The target is PPOD1 peroxidase from Acanthamoeba castellanii, possibly just one domain of it.

Target sequence: MPKKFTIKTHHGKYLCAEPAHTVVGNRDAAAAWEHREVIKLGGGKVYLKSAHGKYLSAETNGTVVANRDTPKEWETFHVHKLGNKKVHFKTHHGKYLCVEPSGKVIADRAAPKEWETFEFRKTH

Starting nanobody, numbered sequentially along the chain: QVQLVESGGGSVQAGGSLRLSCAASGNTSDIEIMGWFRQGPGKEREGVASINTDDGTTYYTDSVKGRFTISQDNAKNTIYLQMNSLKPEDTAMYFCAGDDLYFDGPLARRGYDYWGRGTQVTVSS

The predicted pose of the binder on its target:
């Protein structure tokens, strides 16, 4: 069975990839759109494939979308494990994935703090 | 939810051998990596050997290469550490560790969320 993962924010909400391929971090519960497949590349690097079959991407300006059909460099995330299922996600551009209290998802942080710390859990 | 129980520790003279076992129970089907760490007196816990439980790939810290062998059973819920040519510097509490999500750093402590209580290995000269 394909392994699925949820990403829970510092604010207690789940990362969601919507059908329009926008990415938000404002969901209270993990349903289908809050699960993604993790494709391992070695060296701590992964692709994150949404429930809609598209890959998460961090653009050079920090915009995060889940609209890519073919994963390349911008769809590569380095997972830094902190223990207790906590992680940071570092983008190809050397920045950290962040979810702001509003639920806005952006990958523009040069150094990770609380808003860049996620609980990354396998669900199956 | 996952429990790890070590056995096989003890005292042995330098040059001798010991075999450690670690049995995993609970929700073990999701475990992707298991390994052995050790902590000697006054030292930090360090990785010794680990095994990717899906494909059998093994990793060893340099000081044990050629002397220690990690392996797993057919059910992939028990791992072993065969320790040959033991030296006094191998004296440590040995801990079994495991995790559901393996990325990199197979000998890095922070990559492991499941831990056993440890078994003592003492090597006398």
């Amino acid at each position: 069975m394909p392994k699925k993962f949820t990403i829970k924010t510092h604010h207690g909400k789940y990362l969601c990839a919507e059908p329009a391929h926008t990415v938000v971090g404002n969901r209270d519960a993990a349903a289908a759109w809050e699960h993604r497949e993790v494709i391992k590349l070695g060296g701590g690097k992964v692709y994150l494939k949404s429930a809609h079959g598209k890959y998460l991407s961090a653009e050079t300006n920090g915009t995060v979308v889940a609209n890519r059909d073919t994963p390349k460099e911008w769809e590569t995330f380095h997972v830094h494990k902190l223990g207790n299922k906590k992680v940071h996600f570092k983008t190809h551009h050397g920045k950290y994935l962040c979810v702001e209290p509003s639920g806005k998802v952006i990958a523009d942080r040069a150094a990770p703090k609380e808003w860049e710390t996620f609980e990354f859990r396998k669900t199956h | 939810q996952v429990q790890l129980v070590e056995s096989g520790g003890g005292s042995v003279q330098a040059g001798g051998s010991l075999r450690l076992s670690c049995a995993a129970s609970g929700n073990t089907s999701d475990i992707e990596i298991m390994g052995w760490f050790r902590q000697g007196p006054g030292k930090e816990r360090e990785g010794v050997a680990s095994i990717n439980t899906d494909d059998g790939t093994t990793y060893y810290t340099d000081s044990v290469k050629g002397r220690f062998t990690i392996s797993q059973d057919n059910a992939k819920n028990t791992i072993y550490l065969q320790m040959n040519s033991l030296k006094p510097e191998d004296t440590a509490m040995y801990f079994c560790a495991g995790d559901d999500l393996y990325f990199d750093g197979p000998l890095a402590r922070r990559g492991y969320d499941y831990w056993g209580r440890g078994t003592q290995v003492t090597v006398s000269s």

Every structure and outcome here is a computed view of the interface, and none has been measured in a laboratory.

What happens with D30N/G111P, in the nanobody's CDR1 and CDR3?

Result: The candidate is expected to be a weaker binder, and its position on the target becomes uncertain. In the parent sequence, Asp30 rests against target Lys122 with a backbone hydrogen bond, and Gly111 has a backbone bond to target Lys81. Asparagine removes a negative charge and proline restricts the backbone, so either could be responsible.

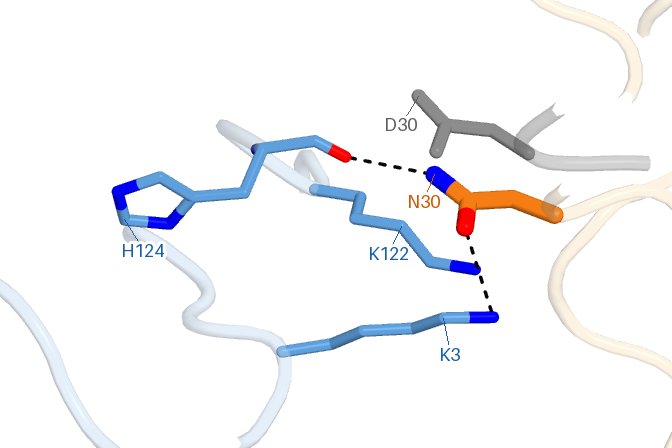
D30N near target Lys3, Lys122 and His124, with the old side chain gray, the new one orange and target residues blue. Dashes in these pictures mark polar contacts in a single prediction; the text goes by what most predictions agree on, which may be fewer bonds.

How does E32M, in CDR1, fare?

Result: A weaker binder is expected. Glu32 forms salt bridges with target Lys40 and Lys122, whereas the methionine version has no reliable placement. Methionine is long but uncharged, suggesting that the carboxylate is what matters.

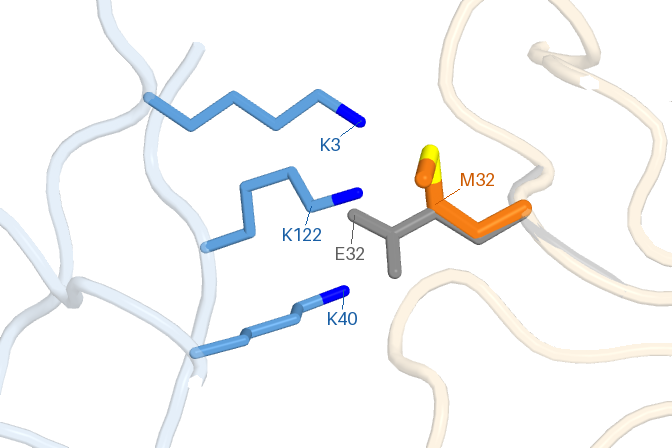
E32M laid onto the parent's pose, near target Lys40 and Lys122.

What about E32M/D100L?

Result: This too is expected to be a weaker binder, with no settled arrangement. CDR3's Asp100 pairs with target Lys85 and makes a backbone bond to Lys122. Leucine cannot form that salt bridge, but E32M is already harmful alone, so the share of D100L is unknown.

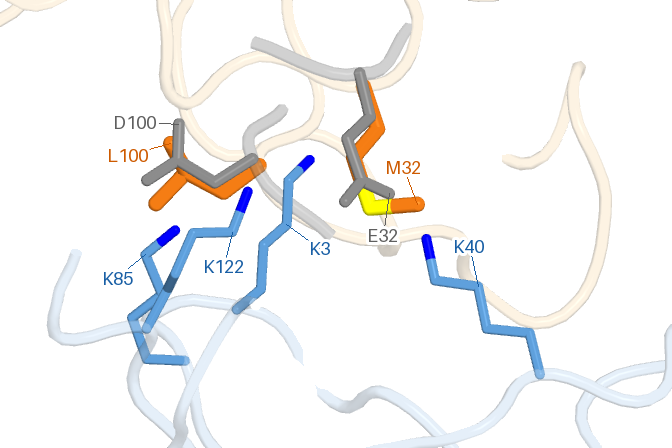
E32M/D100L laid onto the parent's pose, near target Lys40, Lys85 and Lys122.

What does D30E/E32G do to CDR1?

Result: The prediction is a weaker binder whose docking is doubtful. Glutamate keeps the charge at position 30, beside target Lys122, while glycine removes the side chain that paired with Lys40 and Lys122. That loss would fit the E32M outcome, though the longer Glu30 may contribute.

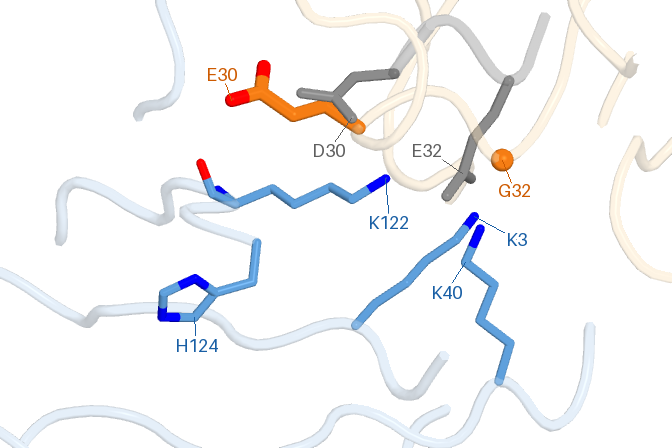
D30E/E32G near target Lys40, Lys122 and His124.

How does F103T, in CDR3, compare?

Result: It is expected to be a much stronger binder and becomes the parent sequence. Phe103 lies against target Gly44, Val46, Val79, Lys81 and Phe120. Threonine touches only Gly44 and Val79, but adds a hydrogen bond between its backbone and that of Gly44.

CDR1 shifts its contacts too. Asp30 leaves target Lys122 for salt bridges with Lys85 and Arg121, Ile31 gains a backbone bond to Lys122, and Glu32 loses its bridge to that lysine. The smaller side chain probably lets the loops seat differently, outweighing the lost hydrophobic contact.

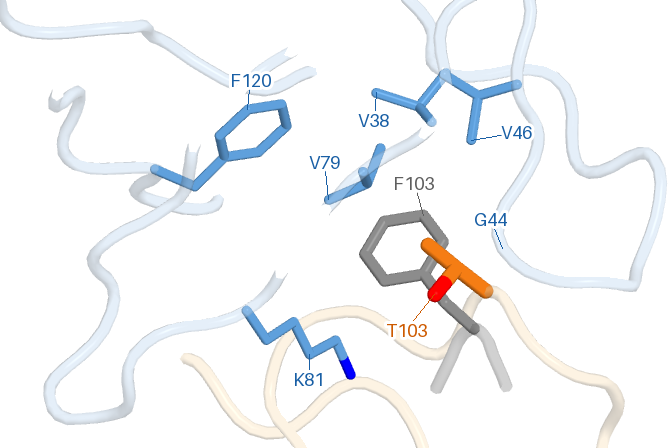
F103T among target Gly44, Val46, Val79, Lys81 and Phe120.

What follows from I31L/D104N, in CDR1 and CDR3?

Result: Expect a weaker binder. Ile31's backbone bond to target Lys122 and Asp104's hydrogen bond to the Gly44 backbone both fade to glancing contact. The nanobody shifts, Asp30 loses its bridges to target Lys85 and Arg121, and CDR2's Asp54 leaves Lys3. These losses may explain the decline, but do not show which mutation causes it.

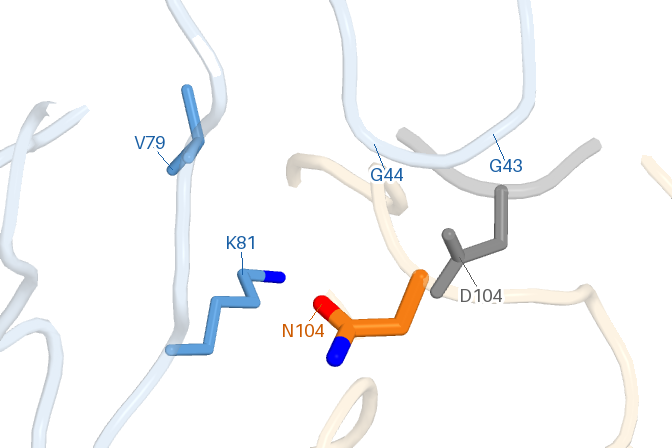
D104N near target Gly43 and Gly44.

And I31L/D99S, in the same two loops?

Result: This pair is expected to make a stronger binder, and both mutations enter the parent sequence. Leu31 keeps the backbone bond to target Lys122. Ser99 hydrogen-bonds to target Lys81 in place of Asp99's salt bridge, and the nanobody's Asp113 now pairs with that lysine. The handover may help, although neither mutation is tested alone.

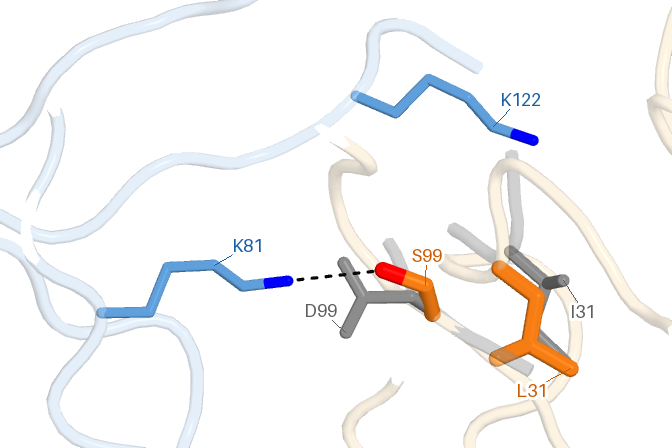
I31L/D99S with target Lys81 and Lys122.

What is the effect of L101V in CDR3?

Result: Predicted binding is about the same, so Leu101 stays. Like leucine, valine sits against target Phe5 and Phe120 and makes a backbone bond to Lys81. It misses Val38, while the nanobody's Glu32 gains contact with Phe5. This hydrophobic patch apparently accepts either size.

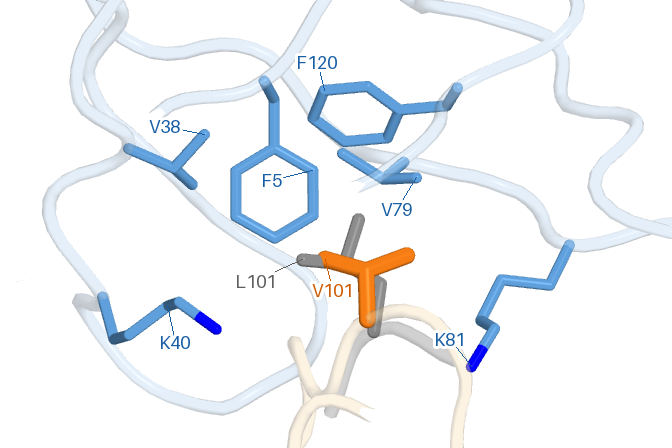
L101V near target Phe5, Val38, Lys81 and Phe120.

Where does D30N/D100S lead?

Result: A much weaker binder is expected, with no dependable placement. In the parent sequence both aspartates pair with target Lys85, and Asp30 also bridges to Arg121 and hydrogen-bonds to His124. Asparagine and serine are polar but neutral, so this basic patch probably misses the charge.

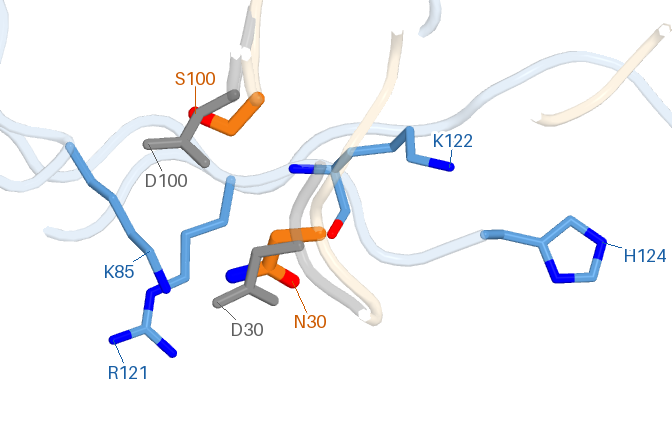
D30N/D100S near target Lys85, Arg121 and His124.

What about D30K/T53Y, in CDR1 and CDR2?

Result: The candidate is expected to be a far weaker binder, and the complex is unresolved. Lysine replaces Asp30's attraction to target Lys85 and Arg121 with likely repulsion. Thr53 only grazes target Lys122, and a tyrosine could crowd it. The two effects cannot be separated.

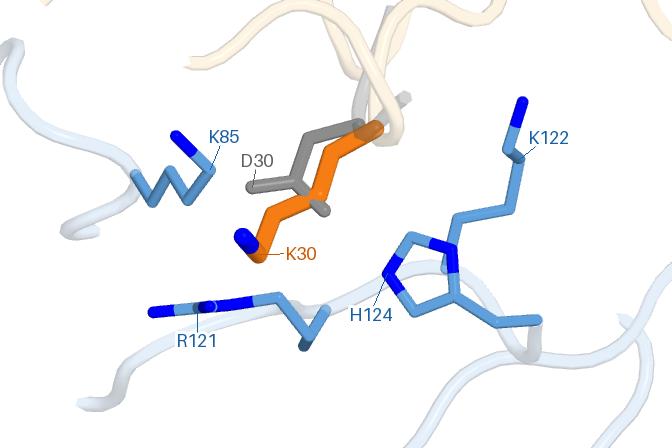
D30K laid onto the parent's pose, near target Lys85, Arg121 and His124.

How does D104N behave by itself?

Result: It is expected to be neither a stronger nor a weaker binder, and is not kept. Asp104's hydrogen bond to the target's Gly44 backbone gives way to light contact with Gly43 and Gly44, so that bond seems dispensable.

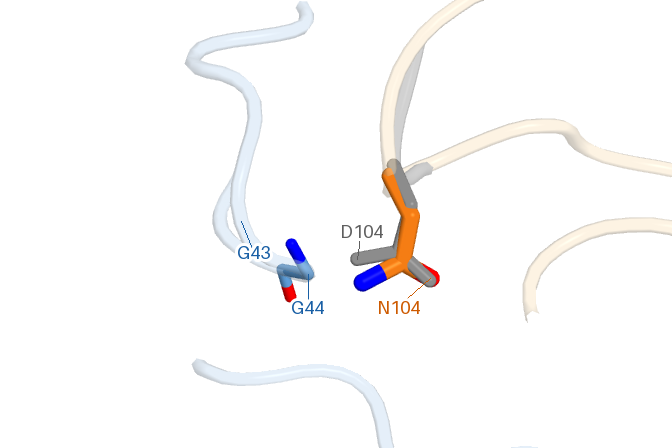
D104N beside target Gly43 and Gly44.

What comes of D30V/Y102D?

Result: The pair is expected to give a much weaker binder, with no clear docking position. Valine cannot reproduce Asp30's polar bonds to target Lys85, Arg121 and His124. Aspartate also removes the ring of CDR3's Tyr102, whose backbone bonds to target Lys40. Either change could hurt.

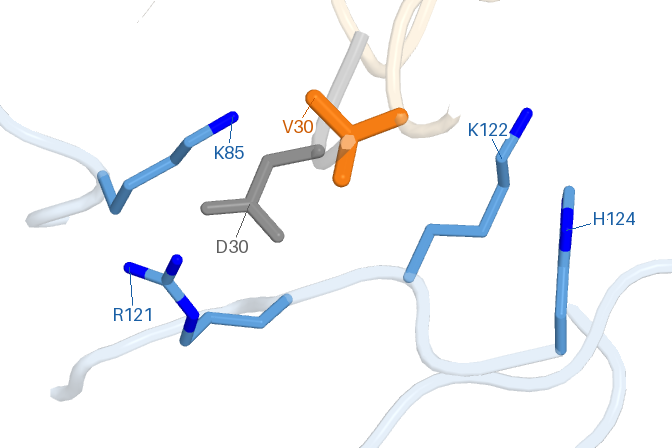
D30V near target Lys85, Arg121 and His124.

And Y102D alone?

Result: A weaker binder is predicted. The backbone bond to target Lys40 survives, so the contacts do not explain the decline; perhaps the ring supports the loop's shape. The drop is smaller than with D30V/Y102D, suggesting that D30V adds harm of its own.

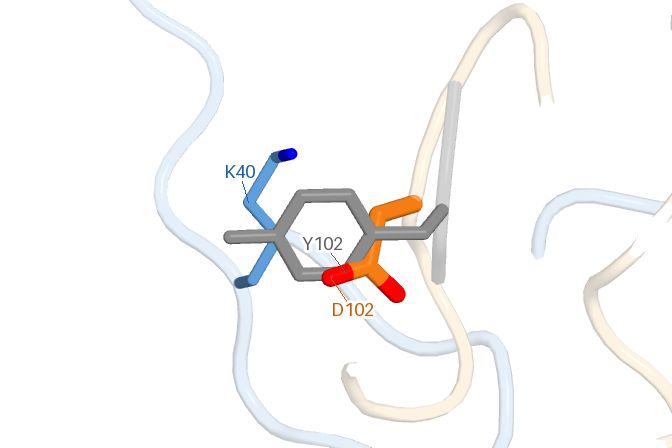
Y102D beside target Lys40.

What does N27D/T103K do?

Result: It is expected to be a far weaker binder, and cannot be placed reliably. CDR1's Asn27 has no lasting target contact, whereas Thr103 nestles against target Gly44 and Val79. A long, charged lysine may suit that spot poorly, though N27D could share the blame.

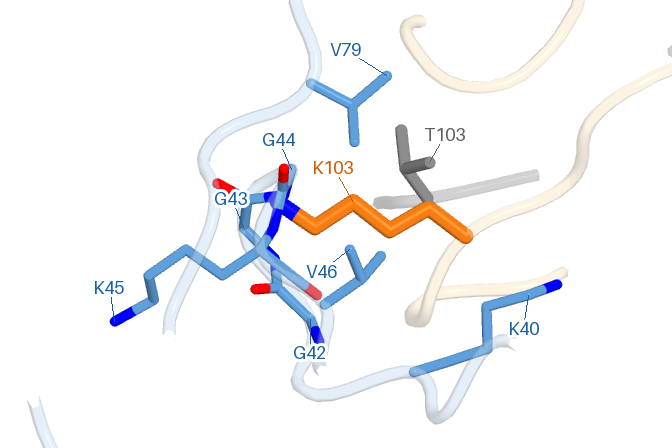
T103K laid onto the parent's pose, near target Lys40, Gly44, Val46 and Val79.

How about L31D/S99K?

Result: Here the expectation is a much weaker binder with an uncertain orientation. Lysine replaces Ser99, a hydrogen-bond partner of target Lys81, and may repel that residue. Leu31 bonds to target Lys122 through its backbone, and aspartate might unsettle the loop holding it there. Neither explanation is tested separately.

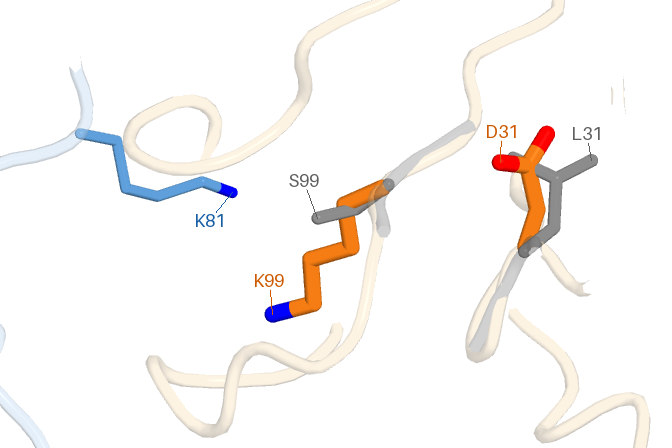
L31D/S99K laid onto the parent's pose, with target Lys81.

What happens with D104N/G111D, both in CDR3?

Result: The candidate is expected to be a stronger binder and becomes the parent sequence. Asn104 keeps the hydrogen bond to the target's Gly44 backbone, and Asp111 keeps glycine's backbone bond to Lys81. The nanobody's Glu32 gains contact with target Phe5, and Thr103 with Val46. Since D104N alone makes little difference, the gain probably comes from G111D or the combination. Negative charge near Lys81 may help, although Asp111 forms no salt bridge.

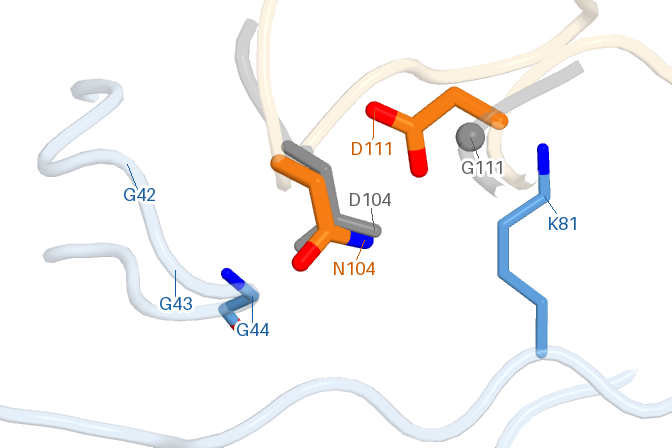
D104N/G111D near target Gly43, Gly44 and Lys81.

What is the effect of T57S in CDR2?

Result: Expected binding hardly changes, and Thr57 stays. Neither threonine nor serine touches the target consistently, so losing a methyl group here probably matters little.

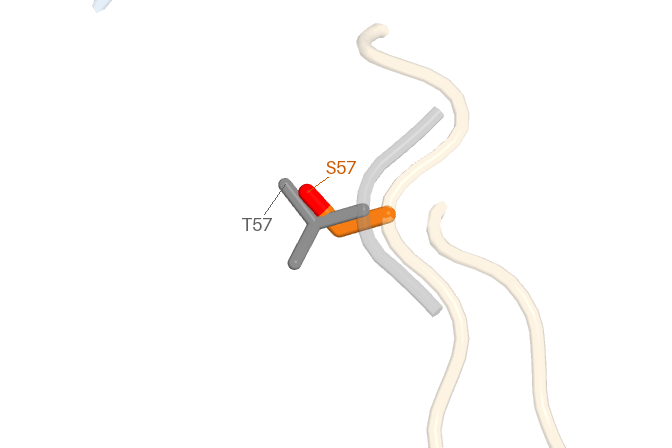
T57S, with no target residue close enough to be drawn.

How does D54Y/Y102W fare?

Result: A far weaker binder is expected, with no convincing placement. Asp54 lies against target Lys3 and Lys122 and forms a salt bridge with the latter, which tyrosine cannot do. Tryptophan adds bulk where Tyr102's backbone bonds to target Lys40. Lost charge, crowding or both could be responsible.

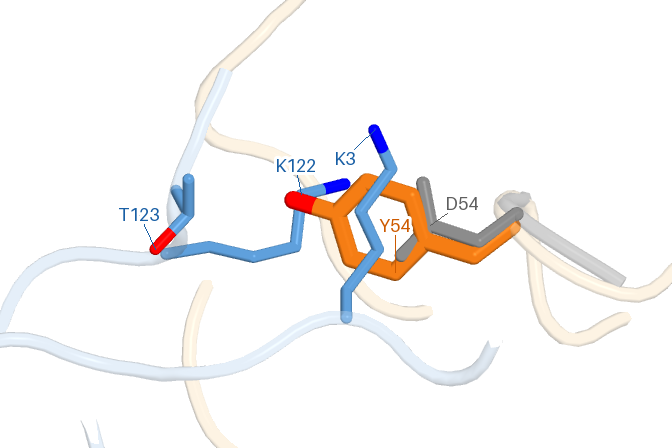
D54Y laid onto the parent's pose, near target Lys3 and Lys122.

The best design overall carries I31L/D99S/F103T/D104N/G111D. It has a confidently modelled interface and is expected to be a much stronger binder than the starting nanobody.

Final sequence: QVQLVESGGGSVQAGGSLRLSCAASGNTSDLEIMGWFRQGPGKEREGVASINTDDGTTYYTDSVKGRFTISQDNAKNTIYLQMNSLKPEDTAMYFCAGSDLYTNGPLARRDYDYWGRGTQVTVSS

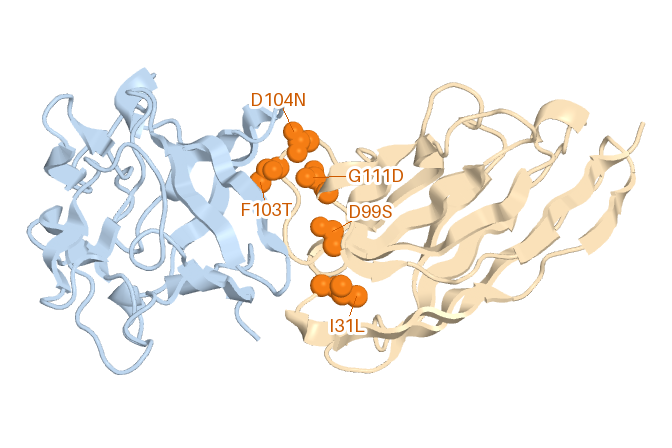
The whole final complex, with the target pale blue, the binder pale orange and side chains that differ from the start as orange spheres.

So what does this target want? The predictions favor acidic side chains facing its lysines: the binder's Asp30 and Asp100 at Lys85, Glu32 at Lys40, Asp54 at Lys122 and Asp113 at Lys81. Among these, only Glu32 is tested alone. They also favor leucine or valine at binder position 101, against target Phe5 and Phe120, and a small threonine at 103, against Gly44, Val46 and Val79.

Backbone hydrogen bonds complete the interface, from binder Ser29 and Leu31 to target Lys122, Tyr102 to Lys40, Thr103 to Gly44, and Leu101 and Asp111 to Lys81. Neutral polar residues suffice at binder positions 99 and 104, while Tyr102 is best retained. The predictions argue against removing the acids at 30, 32, 54 and 100, returning a bulky ring to 103, or adding lysines opposite this already positive surface, though much of that evidence comes from paired mutations.